A phenylalanine in a loop near the end of the chain marks this site on a DUF6984 domain-containing protein from Stenotrophomonas. Beside it, a strand carries a tryptophan and acidic side chains. The binder is a helical miniprotein of 74 residues. Every structure here, and every gain, loss or lack of effect, is computed rather than measured.

Target: MSDESRLHDHECRRFLDPEEKGLVTVLIDKAGQLNLPTGWLDRVQVIPLDDGGMGSLRFLPLMKRERRMGRQAAEVCFVDDDGVGVIVTLNLDEDDFPFELDVWKTNFQPLVHGLKVP

Starting binder: PEEEARRLSEEMREKGIDEEFVDAFERVFRVAVERGKPEAAEQFLSVMGFLLSRPAGSPRKLEAALEFMRELVQ

The starting binder, which serves as the current lead until a variant improves on it, approaches the phenylalanine, target F108, with helices 3 and 4.

The first variant, F50H, replaces a helix 3 ring that rests against the target's L49, D50 and D51. It is predicted to impair binding. The model cannot place it reliably, perhaps because the smaller, more polar histidine covers this loop less well.

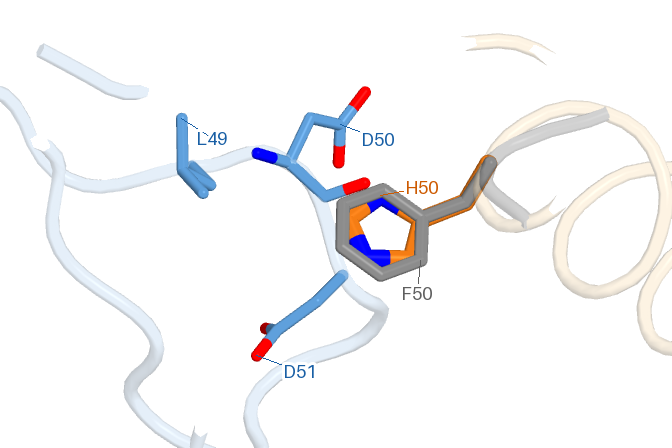
F50H laid onto the earlier pose near target L49, D50 and D51, with the old side chain gray, the new one orange and target residues blue. Only one of the repeated predictions is pictured each time, with dashes for its possible hydrogen bonds; some don't hold up in repeat predictions, and the text doesn't count them.

R54K/K61T alters the binder's loop arginine, which forms salt bridges with target E100 and D102, and a helix 4 lysine that pairs with D102 and lies against W104. A weaker binder is expected. No dependable pose emerges. Lysine lacks arginine's broad hydrogen-bonding head and threonine has no charge, so either change could be responsible.

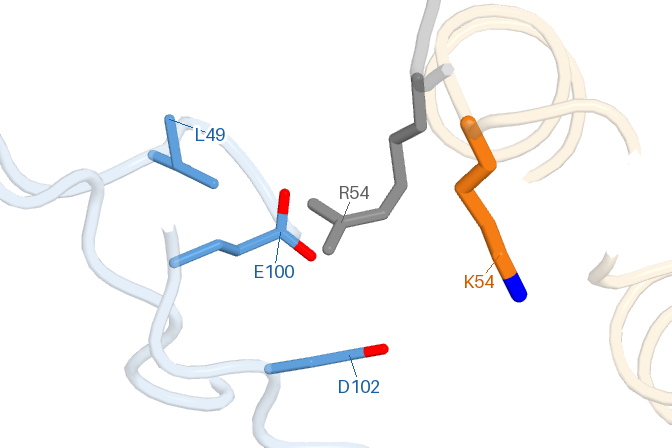
R54K laid onto the earlier pose near target L49, E100 and D102.

R54Y/F68T replaces the same arginine and a helix 4 ring that touches target N107. By the model, this variant is less likely to bind. Its placement is uncertain, and the lost charge cannot be separated from the lost ring.

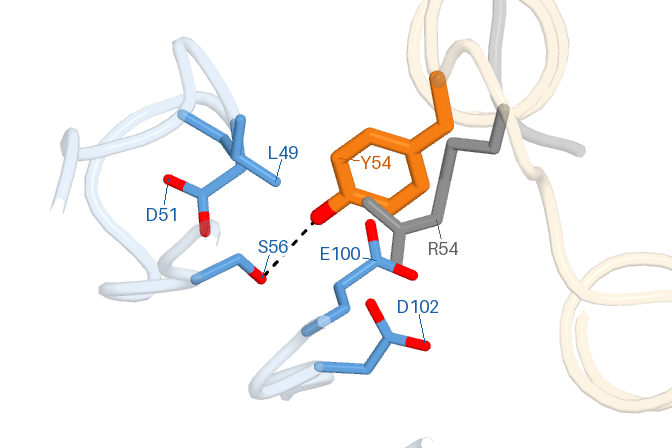
R54Y near target D51, S56, E100 and D102.

F50Y/S53T adds a hydroxyl to the ring over target L49, D50 and D51, and changes a helix 3 serine with no lasting target contact. The result is a predicted gain, and this becomes the current lead. Binder Y50 lies against target D50 and D51, while T53 stays clear. Tyrosine may suit a polar loop while preserving a broad ring, though neither change is tried alone.

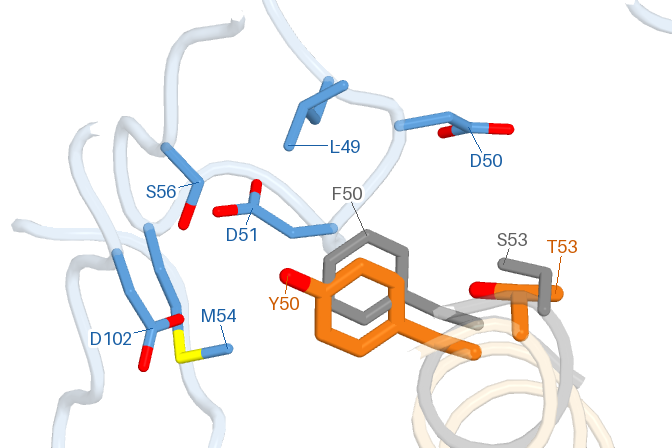
F50Y/S53T near target L49, D50, D51 and M54.

P55R replaces the binder's loop proline, which rests on target M69. The predicted loss is large. With no reliable pose to inspect, one can only infer that proline's compact shape or backbone rigidity matters.

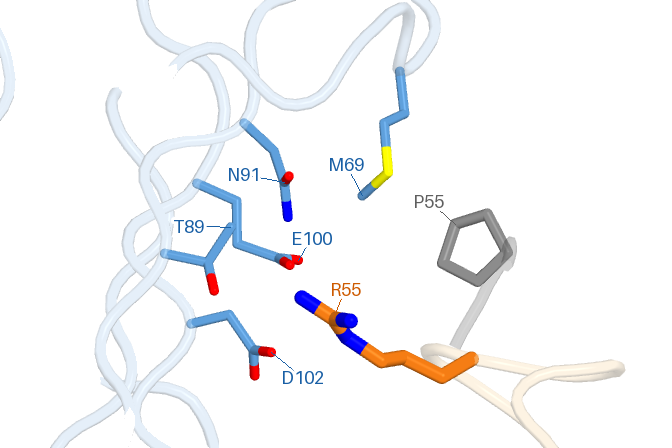
P55R laid onto the earlier pose near target M69, E100 and D102.

In helix 4, P59K/F68W changes a proline without steady target contact and the ring now touching target N107 and Q109. This variant is expected to be a stronger binder, and both changes carry forward. Binder W68 settles against target F108, while K59 makes no steady contact. The larger aromatic surface is a plausible cause, but the proline's removal may contribute.

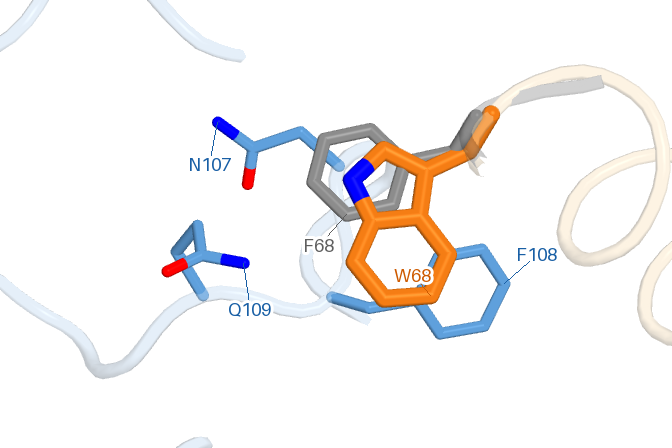
F68W near target N107, F108 and Q109.

L51Q puts an amide in place of a helix 3 leucine that touches target F108. Binding is predicted to weaken. The glutamine finds no steady partner, although binder W68 gains packing and a backbone hydrogen bond with target N107. A polar group may fit poorly beside the aromatic ring.

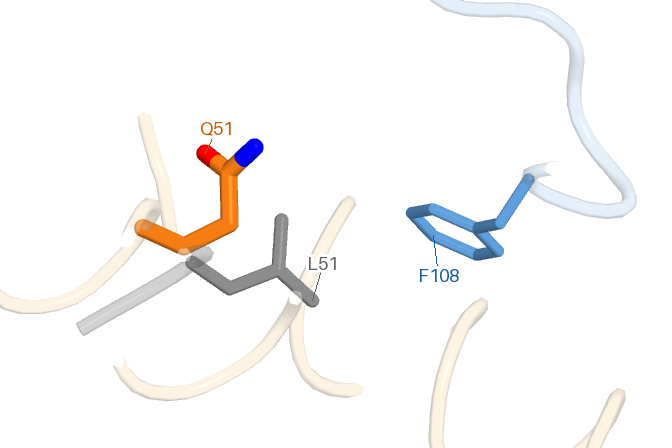
L51Q near target F108.

K61L/A65R changes the lysine spanning target D102 and W104, along with a helix 4 alanine against target F108. The model finds this variant far less likely to bind. It has no convincing pose: leucine cannot form the salt bridge, and arginine may crowd F108.

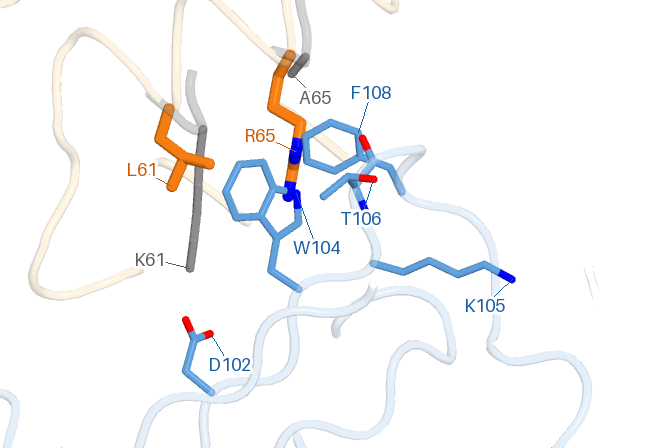
K61L/A65R laid onto the earlier pose near target D102, W104 and F108.

R54Q/P55R replaces neighbors in the binder's loop. In the current lead, the arginine pairs with target E100 but sits near the like charge of target R58, and the proline touches M69. A much weaker binder is expected. The pose is unresolved, and since P55R alone brings a large predicted loss, little can be learned about the glutamine.

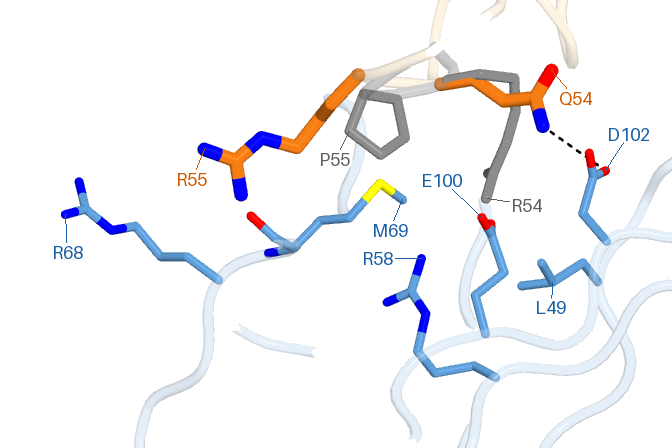
R54Q/P55R near target R58, M69, E100 and D102.

Y50D exchanges the binder's ring over target D50 and D51 for a carboxylate. This is predicted to impair binding severely. No trustworthy pose results, probably because the change removes packing surface and brings negative charge to an acidic loop.

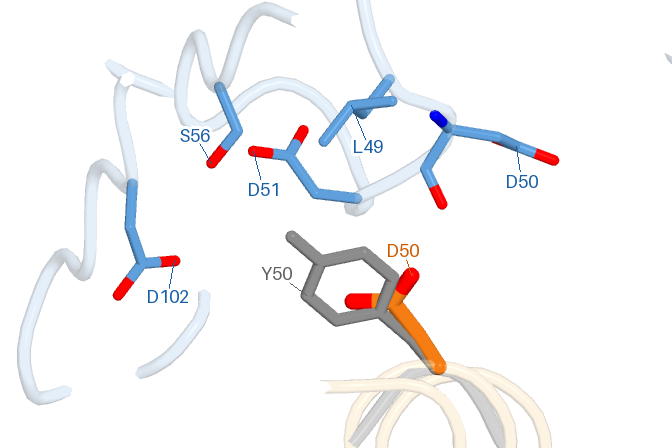
Y50D laid onto the earlier pose near target L49, D50 and D51.

R60P replaces a helix 4 arginine that forms a salt bridge with target E75 and leans on W104. The outcome is a predicted loss. Proline keeps neither contact, and binder L51 slips off target F108. Lost charge and packing offer a likely explanation, and proline may also disturb the helix.

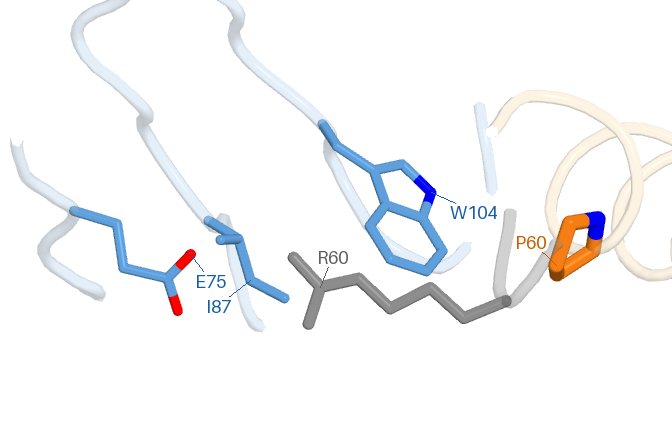
R60P near target E75, I87 and W104.

S9A/Q43R changes a helix 1 serine with no steady target contact and a helix 3 glutamine that only grazes target F108 and Q109. By the model, it is less likely to bind. Binder R43 hydrogen-bonds to the backbone of target G52 and F108, while A9 remains uninvolved. These contacts do not explain the result.

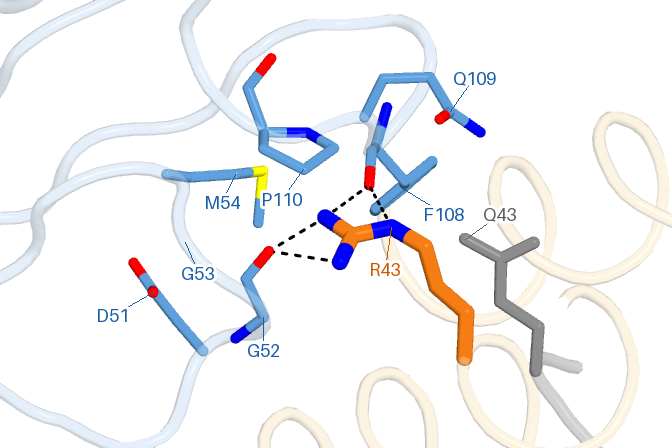
Q43R near target G52, F108 and Q109.

M12L changes a helix 1 residue that has no lasting contact with the target. It is predicted to improve binding and joins the current lead. The leucine makes no steady contact either, but binder Y50 trades target D50 for M54 and F108, binder R54 regains target D102, and binder L51 leaves F108. The effect appears indirect, perhaps through the packing of the binder's helices.

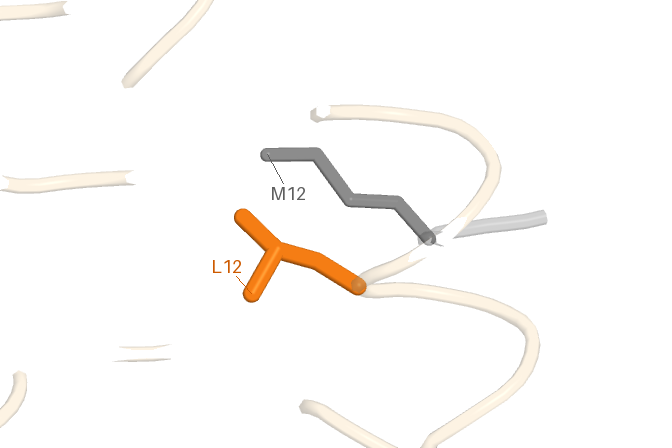
M12L, with no target residue close enough to be drawn.

Q43R/G57N changes the glutamine, now hydrogen-bonded to target Q109, and a binder loop glycine without steady contact. A stronger binder is expected, and both changes are kept. Neither new side chain holds on to the target, but binder P55 moves from target M69 to F99, and binder A56 takes over M69. The loop may be better seated, though neither change can be credited alone, and Q43R also appears in an earlier predicted loss.

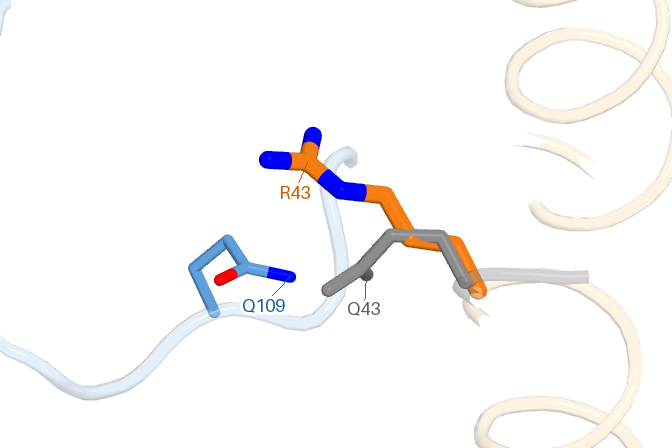
Q43R near target Q109.

P55R/R60P replaces the proline now against target F99 and E100 and the arginine on target E75 and W104. The predicted loss is large. The binder shifts: its R55 hydrogen-bonds to the backbone of target M69, and P60 has no steady partner. Binder Y50 and K61 lose target F108, while R43 and L51 reach it. The new contacts apparently cannot offset changes that are each unfavorable alone.

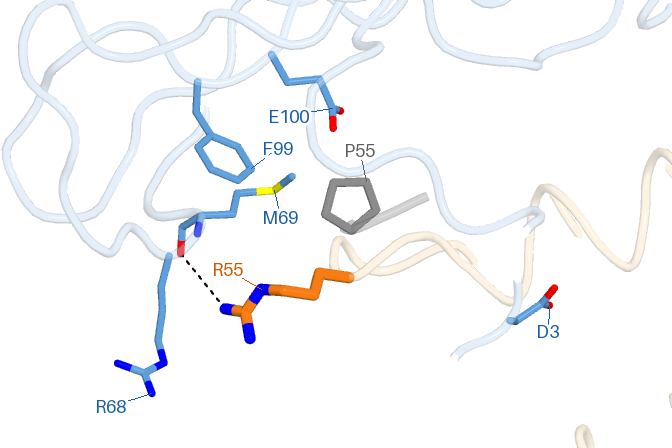
P55R near target M69, F99 and E100.

K61V shortens the binder lysine that pairs with target D102 and lies along W104 and F108. This variant is far less likely to bind, by the model. No reliable placement is found. Valine lacks both charge and reach, as does the threonine tried earlier, and the earlier leucine is also uncharged, which suggests that lysine's combination matters.

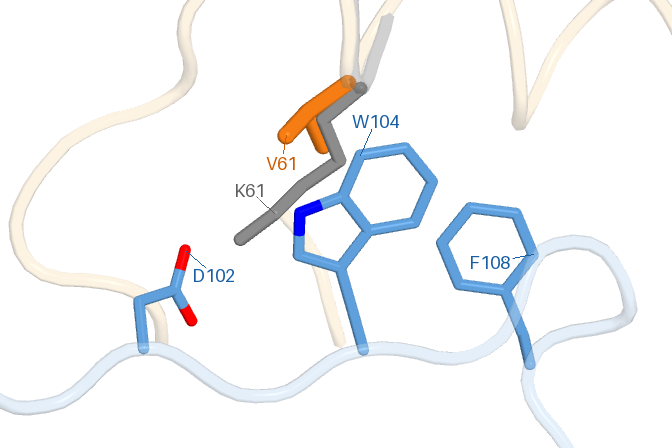
K61V laid onto the earlier pose near target D102, W104 and F108.

The best design overall carries M12L/Q43R/F50Y/S53T/G57N/P59K/F68W. It is expected to be a much stronger binder than the start, and its interface is modelled with confidence.

Final binder: PEEEARRLSEELREKGIDEEFVDAFERVFRVAVERGKPEAAERFLSVMGYLLTRPANSKRKLEAALEWMRELVQ

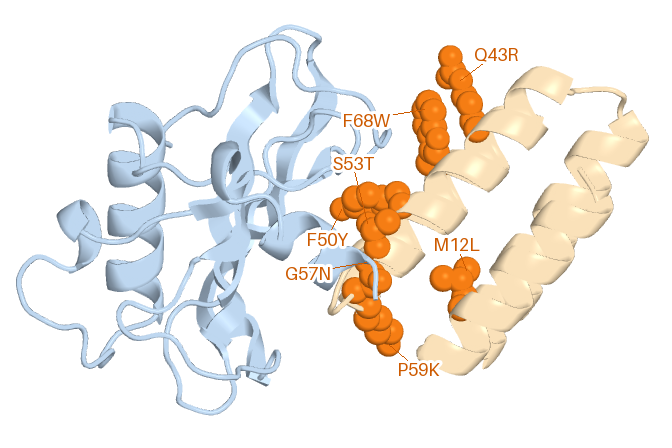
The whole final complex, with the target pale blue, the binder pale orange and side chains that differ from the start as orange spheres.

The predictions favor a binder that surrounds target F108 and W104 with nonpolar surface and meets the nearby acids with long, positive side chains. Binder R54 pairs with target E100 and D102, binder R60 with E75, and binder K61 with D102, while the stems of R60 and K61 cover W104. Large aromatics suit binder positions 50 and 68, with tyrosine against target D51, M54 and F108 and tryptophan against N107 and F108. Binder V47, A64 and A65 supply compact nonpolar packing, P55 and A56 seat the loop against target F99 and M69, and leucine at 12 seems to help indirectly.

The predictions disfavor histidine and especially aspartate at binder position 50, glutamine at 51, arginine at 55, proline at 60 and uncharged replacements at 61. Every variant that replaces binder R54 is also a predicted loss, though each carries another change.